Q: How can a nanobody grip a helical surface where greasy side chains lie among charged and polar ones? The target is a STAS/SEC14 domain-containing protein from Alphaproteobacteria.

Target: MNDYSITTDTRRGLLHIEMRGYWTQQIFDQFAAEYLDALKRMKSAGGLQLALVDGREFSIQAKEISEQFGALIASCKPLHARRTATVVPSHLNKLQAERAGGDLAARYFIDMTEARAWLFGAEAKAA

Starting nanobody: QVQLVESGGGLVQPGRSLRLSCAASGYSGSILYMAWYRQAPGKQRELVASINGDDLPQYADSVKGRFTISRDNGKNTVYLQMNSLKPEDTAVYYCNVAFGRYWGQGTQVTVSS

In silico complex, binder last:
Amino acid sequence: MNDYSITTDTRRGLLHIEMRGYWTQQIFDQFAAEYLDALKRMKSAGGLQLALVDGREFSIQAKEISEQFGALIASCKPLHARRTATVVPSHLNKLQAERAGGDLAARYFIDMTEARAWLFGAEAKAA
Amino acid sequence: QVQLVESGGGLVQPGRSLRLSCAASGYSGSILYMAWYRQAPGKQRELVASINGDDLPQYADSVKGRFTISRDNGKNTVYLQMNSLKPEDTAVYYCNVAFGRYWGQGTQVTVSS
Repeated sequence: MNDYSITTDTRRGLLHIEMRGYWTQQIFDQFAAEYLDALKRMKSAGGLQLALVDGREFSIQAKEISEQFGALIASCKPLHARRTATVVPSHLNKLQAERAGGDLAARYFIDMTEARAWLFGAEAKAA
Repeated sequence: QVQLVESGGGLVQPGRSLRLSCAASGYSGSILYMAWYRQAPGKQRELVASINGDDLPQYADSVKGRFTISRDNGKNTVYLQMNSLKPEDTAVYYCNVAFGRYWGQGTQVTVSS
């Protein structure tokens, strides 16, 4: 089973990320390189509009990995999507992520259907 | 064994400039993140600037337009050009690489009239 996948759709300005399990340092390093590359490609192709992050199978990570995620995300702030829907495994994960994030352009969900409705419904209305 | 060596700190008058350098050694592979943090007495350490592997810089609002981060991709070295220095820039400046994994010992910057 893959630890993650990153898919881009330049026509919709969409970044789709799936994340699973407990990550080693090696997995984080590979992810960081691919994530940065995907954001740069989206910027070159007209900018990142929407991001869907599927973390329903993503475990609570070691403190060091979590801190590195924070630094990675902050380092890319001007490349972030206009809207981001992140799906997490539980209400506890949701509360923790909301405390860490605090960004109004990013919302956290337990339900994938709800996440997609919000993310793509907003796209239709903004067009 | 990763080592970070900072240099370029010092005492300067307001309005002057300093250039900090940090050379990273012992790191295998590409460094995708290099950053400068600072910590003033009695305050928490804060991000000043970061630069990722594709040379995208980020800056704290308090330093935008005055500070410039850059890196030498061939030597795993990051620089901070600090122009128009103000007394509130006084702090110990720390080099950081690999998204918080490795830290330098810090270099003192003092801006005082």

A: It has to cover hydrophobic surface without stranding charges away from water or a partner. All structures and binding effects here come from computation, not experiment. Each trial edits the baseline, the best nanobody so far, and numbering is sequential along each chain, not by an antibody scheme.

Q: What comes of asparagine 52 to aspartate and leucine 56 to isoleucine, both in CDR2?

A: The predicted effect is strongly negative. In the baseline, Asn52 grazes target Leu36, Ser75 and Cys76, while Leu56 rests on target Pro78 and Leu79. The variant cannot be placed reliably, so a penalty for charge near that greasy surface is only a guess.

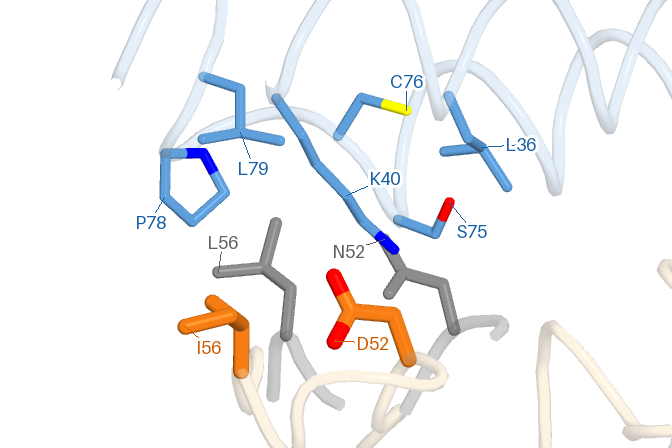
Asparagine 52 to aspartate and leucine 56 to isoleucine (old gray, new orange) with target Leu36, Ser75, Pro78 and Leu79 (blue). In every panel, a dashed line is a polar contact in that particular model; the text goes by what most predictions agree on, which may be fewer bonds.

Q: And alanine 98 to serine with arginine 101 to histidine, in CDR3?

A: The modelled interface deteriorates. Either residue at 98 just brushes target Gln68. His101 keeps the hydrogen bond to target Gln25 but loses the salt bridge to Asp29, a likely cost of histidine being mostly uncharged.

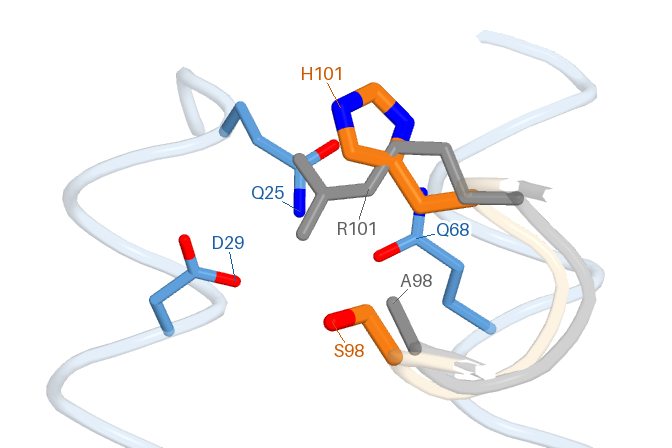
Alanine 98 to serine and arginine 101 to histidine, with target Gln25, Asp29 and Gln68.

Q: What about asparagine 52 to leucine with glycine 100 to proline?

A: This is predicted to be highly deleterious. Leu52 settles against target Leu36, Leu72 and Ser75, and Pro100 skims target Asp29 and Gln68, where glycine has no steady partner. However, binder Asp54 leaves target Lys40, and Arg101 loses its hydrogen bond. Proline's rigid backbone may distort CDR3.

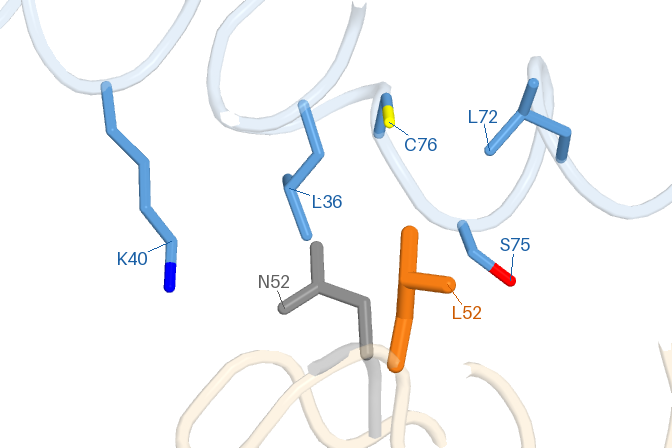
Asparagine 52 to leucine, with target Leu36, Leu72 and Ser75.

Q: Glycine 53 to alanine with phenylalanine 99 to tyrosine?

A: The pair is predicted to destabilize the complex. Phe99 nestles among target Phe28, Ala32, Gln68, Ala71 and Leu72; tyrosine keeps all but Ala32. Ala53 loses glycine's faint contact with target Leu36, though binder Asp54 gains a salt bridge to target Lys40. A hydroxyl may suit the largely nonpolar patch poorly.

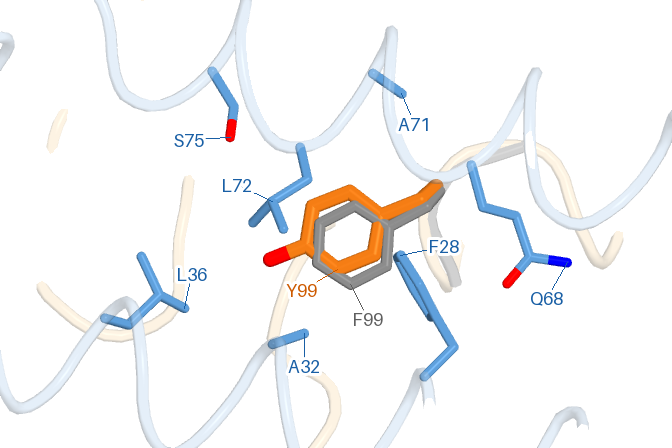
Phenylalanine 99 to tyrosine, with target Phe28, Ala32 and Leu72.

Q: How about glycine 53 to proline with phenylalanine 99 to valine?

A: The modelled interface deteriorates sharply, leaving no trustworthy arrangement. Valine is probably too small to replace the ring against target Phe28 and Leu72, and proline could also strain CDR2.

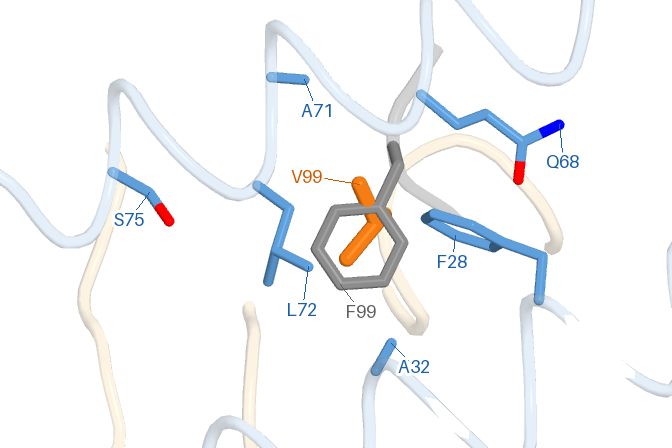
Phenylalanine 99 to valine, with target Phe28, Ala71 and Leu72.

Q: Leucine 56 to isoleucine with arginine 101 to isoleucine?

A: The predicted effect is very negative, and the new contacts are uncertain. Ile101 cannot reproduce arginine's polar bonds to target Gln25 and Asp29, while branching nearer the backbone at 56 might fit target Pro78 and Leu79 less well.

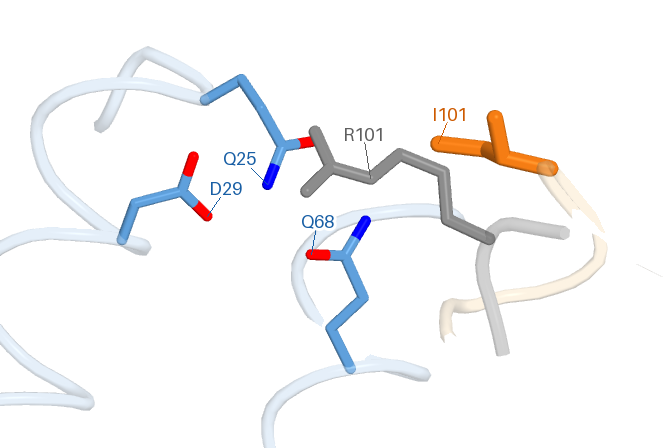
Arginine 101 to isoleucine, overlaid on the baseline pose, with target Gln25 and Asp29.

Q: What follows from phenylalanine 99 to leucine with arginine 101 to threonine?

A: They are predicted to destabilize the complex greatly, and no dependable pose emerges. CDR3 gives up both its ring against target Phe28 and its charge opposite Asp29; either loss could matter.

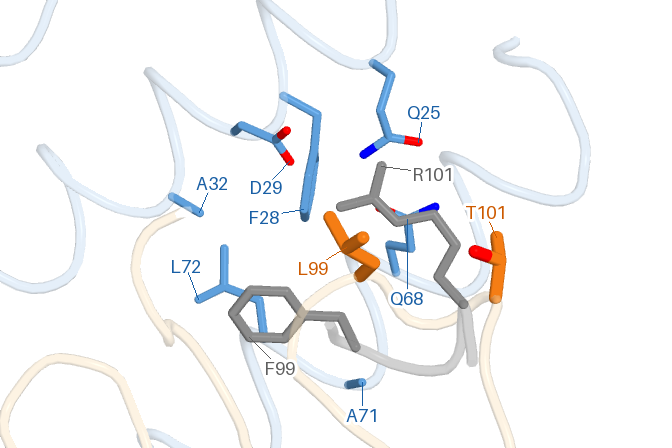
Phenylalanine 99 to leucine and arginine 101 to threonine, overlaid on the baseline pose, with target Phe28 and Asp29.

Q: And leucine 32 to phenylalanine, in CDR1, with aspartate 54 to lysine?

A: That trial is predicted to be severely deleterious. Baseline Leu32 lies against target Ala32, Ala33 and Leu36, and Asp54 against target Lys40. With the variant's placement unresolved, crowding by the ring and repulsion between lysines remain conjectures.

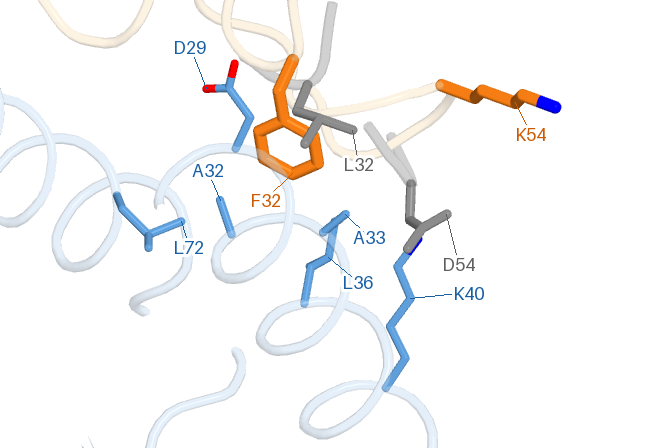
Leucine 32 to phenylalanine and aspartate 54 to lysine, with target Ala32, Leu36 and Lys40.

Q: Leucine 32 to isoleucine with serine 50 to threonine?

A: The predicted effect is negative. Thr50 gains contact with target Ser75, but Ile32 retains only target Ala33, suggesting that leucine's shape matches this helix better. Binder Asp54 and Leu56 also slip off target Lys40 and Pro78, respectively.

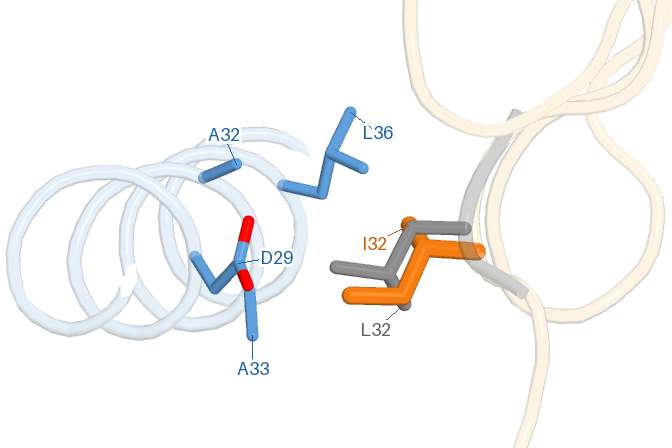
Leucine 32 to isoleucine, with target Ala32, Ala33 and Leu36.

Q: What about glycine 53 to glutamate with aspartate 55 to glycine?

A: The modelled interface deteriorates badly. Neither new residue engages the target steadily. Binder Asp54 trades packing for a salt bridge with target Lys40, Leu56 leaves target Leu79, and Arg101 loses its hydrogen bond. The harm seems indirect, perhaps through altered loop shape.

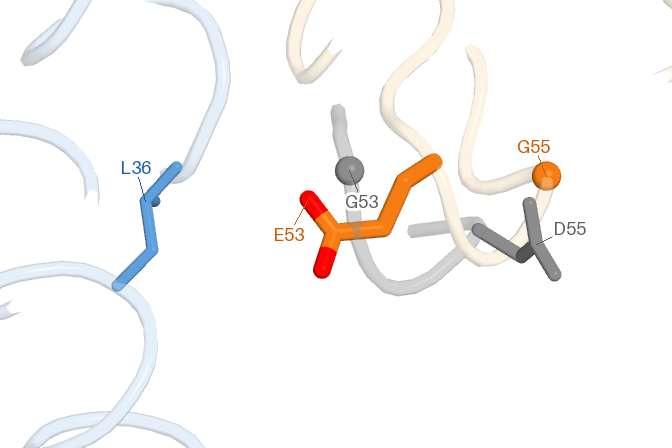
Glycine 53 to glutamate and aspartate 55 to glycine, with target Leu36.

Q: Asparagine 52 to leucine with leucine 56 to tyrosine?

A: This is predicted to be roughly neutral. Leu52 presses against target Leu36, Ser75 and Cys76, while Tyr56 keeps target Leu79 and swaps Pro78 for Lys40. Binder Leu32 and Asp54 lose target Ala33 and Lys40, respectively, possibly cancelling the gains.

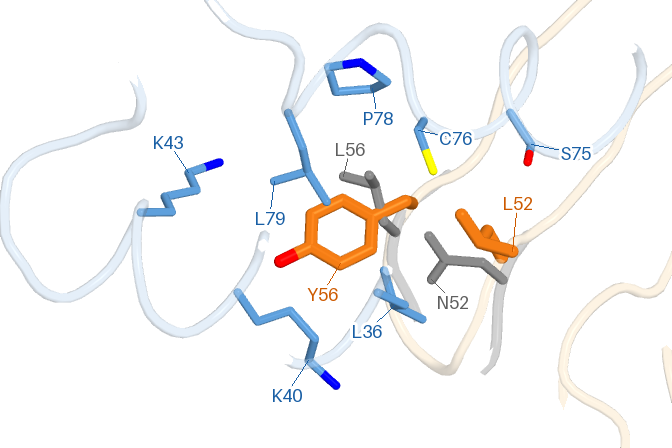
Asparagine 52 to leucine and leucine 56 to tyrosine, with target Leu36, Lys40 and Leu79.

Q: And asparagine 52 to leucine with glycine 53 to aspartate?

A: Predicted binding hardly changes. Leu52 fits as in the previous trial, and binder Asp53 and Asp55 form salt bridges to target Lys40. Apparently offsetting this, the same Leu32 and Asp54 contacts disappear, along with Arg101's hydrogen bond.

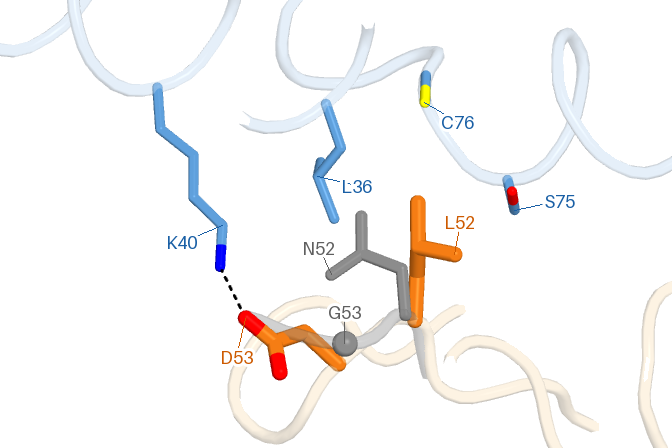
Asparagine 52 to leucine and glycine 53 to aspartate, with target Leu36, Lys40 and Cys76.

Q: Asparagine 52 to threonine with leucine 56 to phenylalanine?

A: The predicted effect is about neutral. Thr52 meets target Leu36 and hydrogen-bonds to Ser75. Phe56 covers target Leu36, Lys40 and Leu79 but gives up Pro78, and binder Asp54 loses its contact. This region appears to tolerate a ring.

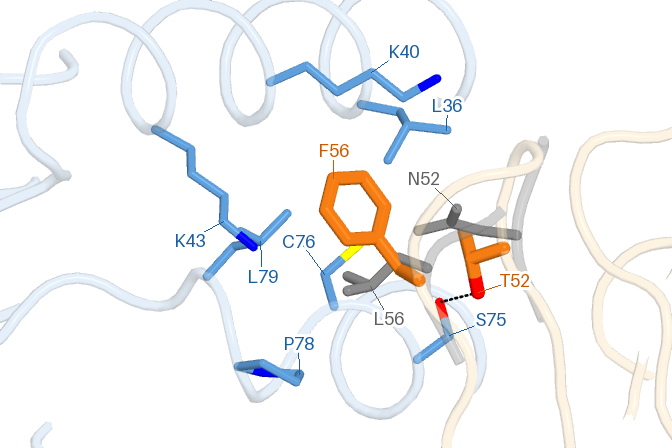
Asparagine 52 to threonine and leucine 56 to phenylalanine, with target Leu36, Ser75 and Leu79.

Q: What about asparagine 52 to leucine with glycine 100 to leucine?

A: The pair is predicted to be beneficial, and both edits enter the baseline. Leu52 lies against target Leu36, Leu72 and Ser75, and Leu100 newly reaches target Glu67 and Ala71. Binder Asp55 gains a salt bridge to target Lys40, although Asp54's contact and Arg101's hydrogen bond go. The earlier Pro100 variant shares those losses and differs only at 100, so leucine is clearly favored over proline there, plausibly because it adds contact without locking the backbone.

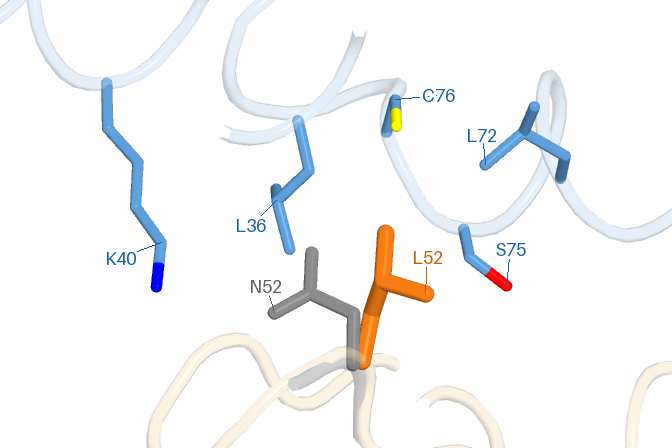
Asparagine 52 to leucine, with target Leu36, Leu72 and Ser75.

Q: From that baseline, serine 30 to arginine with glycine 53 to aspartate?

A: The result is predicted to be essentially neutral. Unlike the unengaged serine, Arg30 forms a salt bridge with target Asp37, but it approaches the like charge of Lys40. Binder Asp53 pairs with that lysine. Leu52 shifts from target Leu72 to Cys76, and binder Tyr33 and Arg101 lose target Ala71 and Gln68, respectively. Gains and costs seem to balance.

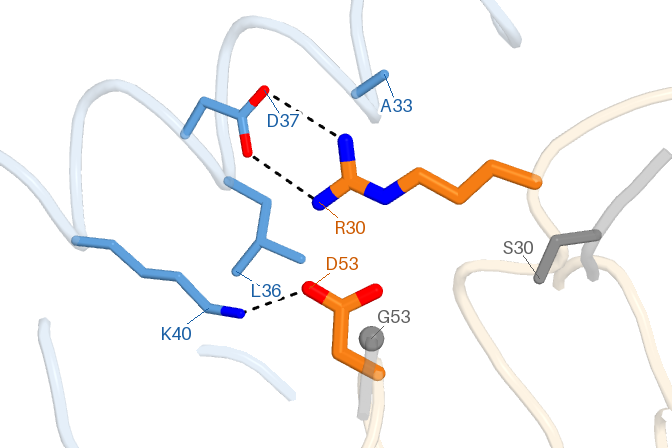
Serine 30 to arginine and glycine 53 to aspartate, with target Asp37 and Lys40.

Q: And serine 30 to arginine with aspartate 55 to glycine?

A: The modelled interface improves, so both edits are kept. Neither new residue holds a steady contact, and Asp55's salt bridge vanishes. Binder Asp54 regains target Lys40, Leu52 exchanges target Leu72 for Cys76, and Phe99 loses target Ala32. These contacts do not explain the gain, and neither edit can be credited alone.

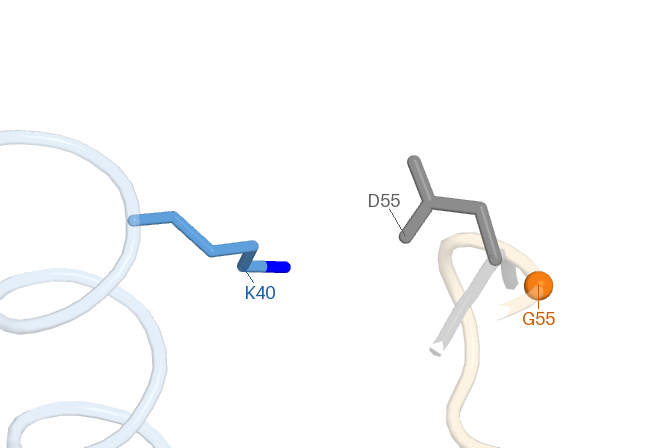
Aspartate 55 to glycine, with target Lys40.

Q: Which design comes out best overall?

A: The one combining serine 30 to arginine, asparagine 52 to leucine, aspartate 55 to glycine and glycine 100 to leucine. It is predicted to bind far better than the starting nanobody, with a confidently modelled interface.

Final nanobody: QVQLVESGGGLVQPGRSLRLSCAASGYSGRILYMAWYRQAPGKQRELVASILGDGLPQYADSVKGRFTISRDNGKNTVYLQMNSLKPEDTAVYYCNVAFLRYWGQGTQVTVSS

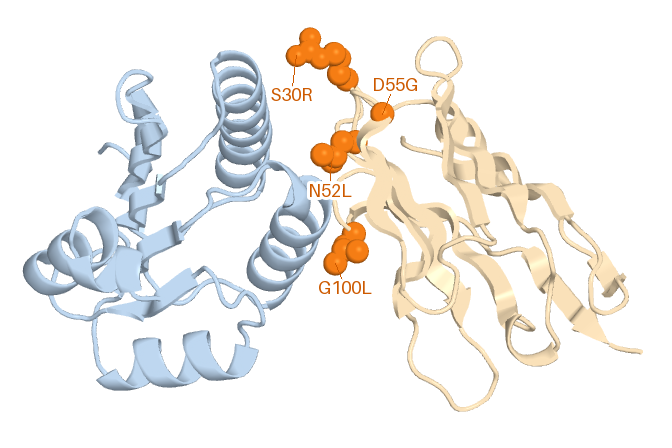
The final complex, with target pale blue, nanobody pale orange and altered side chains as orange spheres.

Q: What does this target want from a binder?

A: The predictions favor a hydrophobic center with a matched charge at its edge. In CDR3, that means Phe99 against target Phe28 and Leu72, Leu100 against target Glu67 and Ala71, and positive Arg101 opposite target Asp29. Elsewhere, they favor Leu32 on target Ala32 and Ala33, Leu52 between target Leu36 and Cys76, and leucine or perhaps an aromatic ring at 56 near target Leu79. Binder Tyr33 and Gln58, both unedited, rest on target Ser75, and Asp54 meets target Lys40. Arg30 and Gly55 are favored together, for unclear reasons.

Paired edits make individual blame tentative, but the predictions discourage proline in these loops, a smaller or more polar residue at 99, loss of charge at 101, isoleucine at 32 or 56, phenylalanine at 32, aspartate at 52 and lysine at 54. Extra salt bridges to target Lys40 bring no consistent predicted benefit.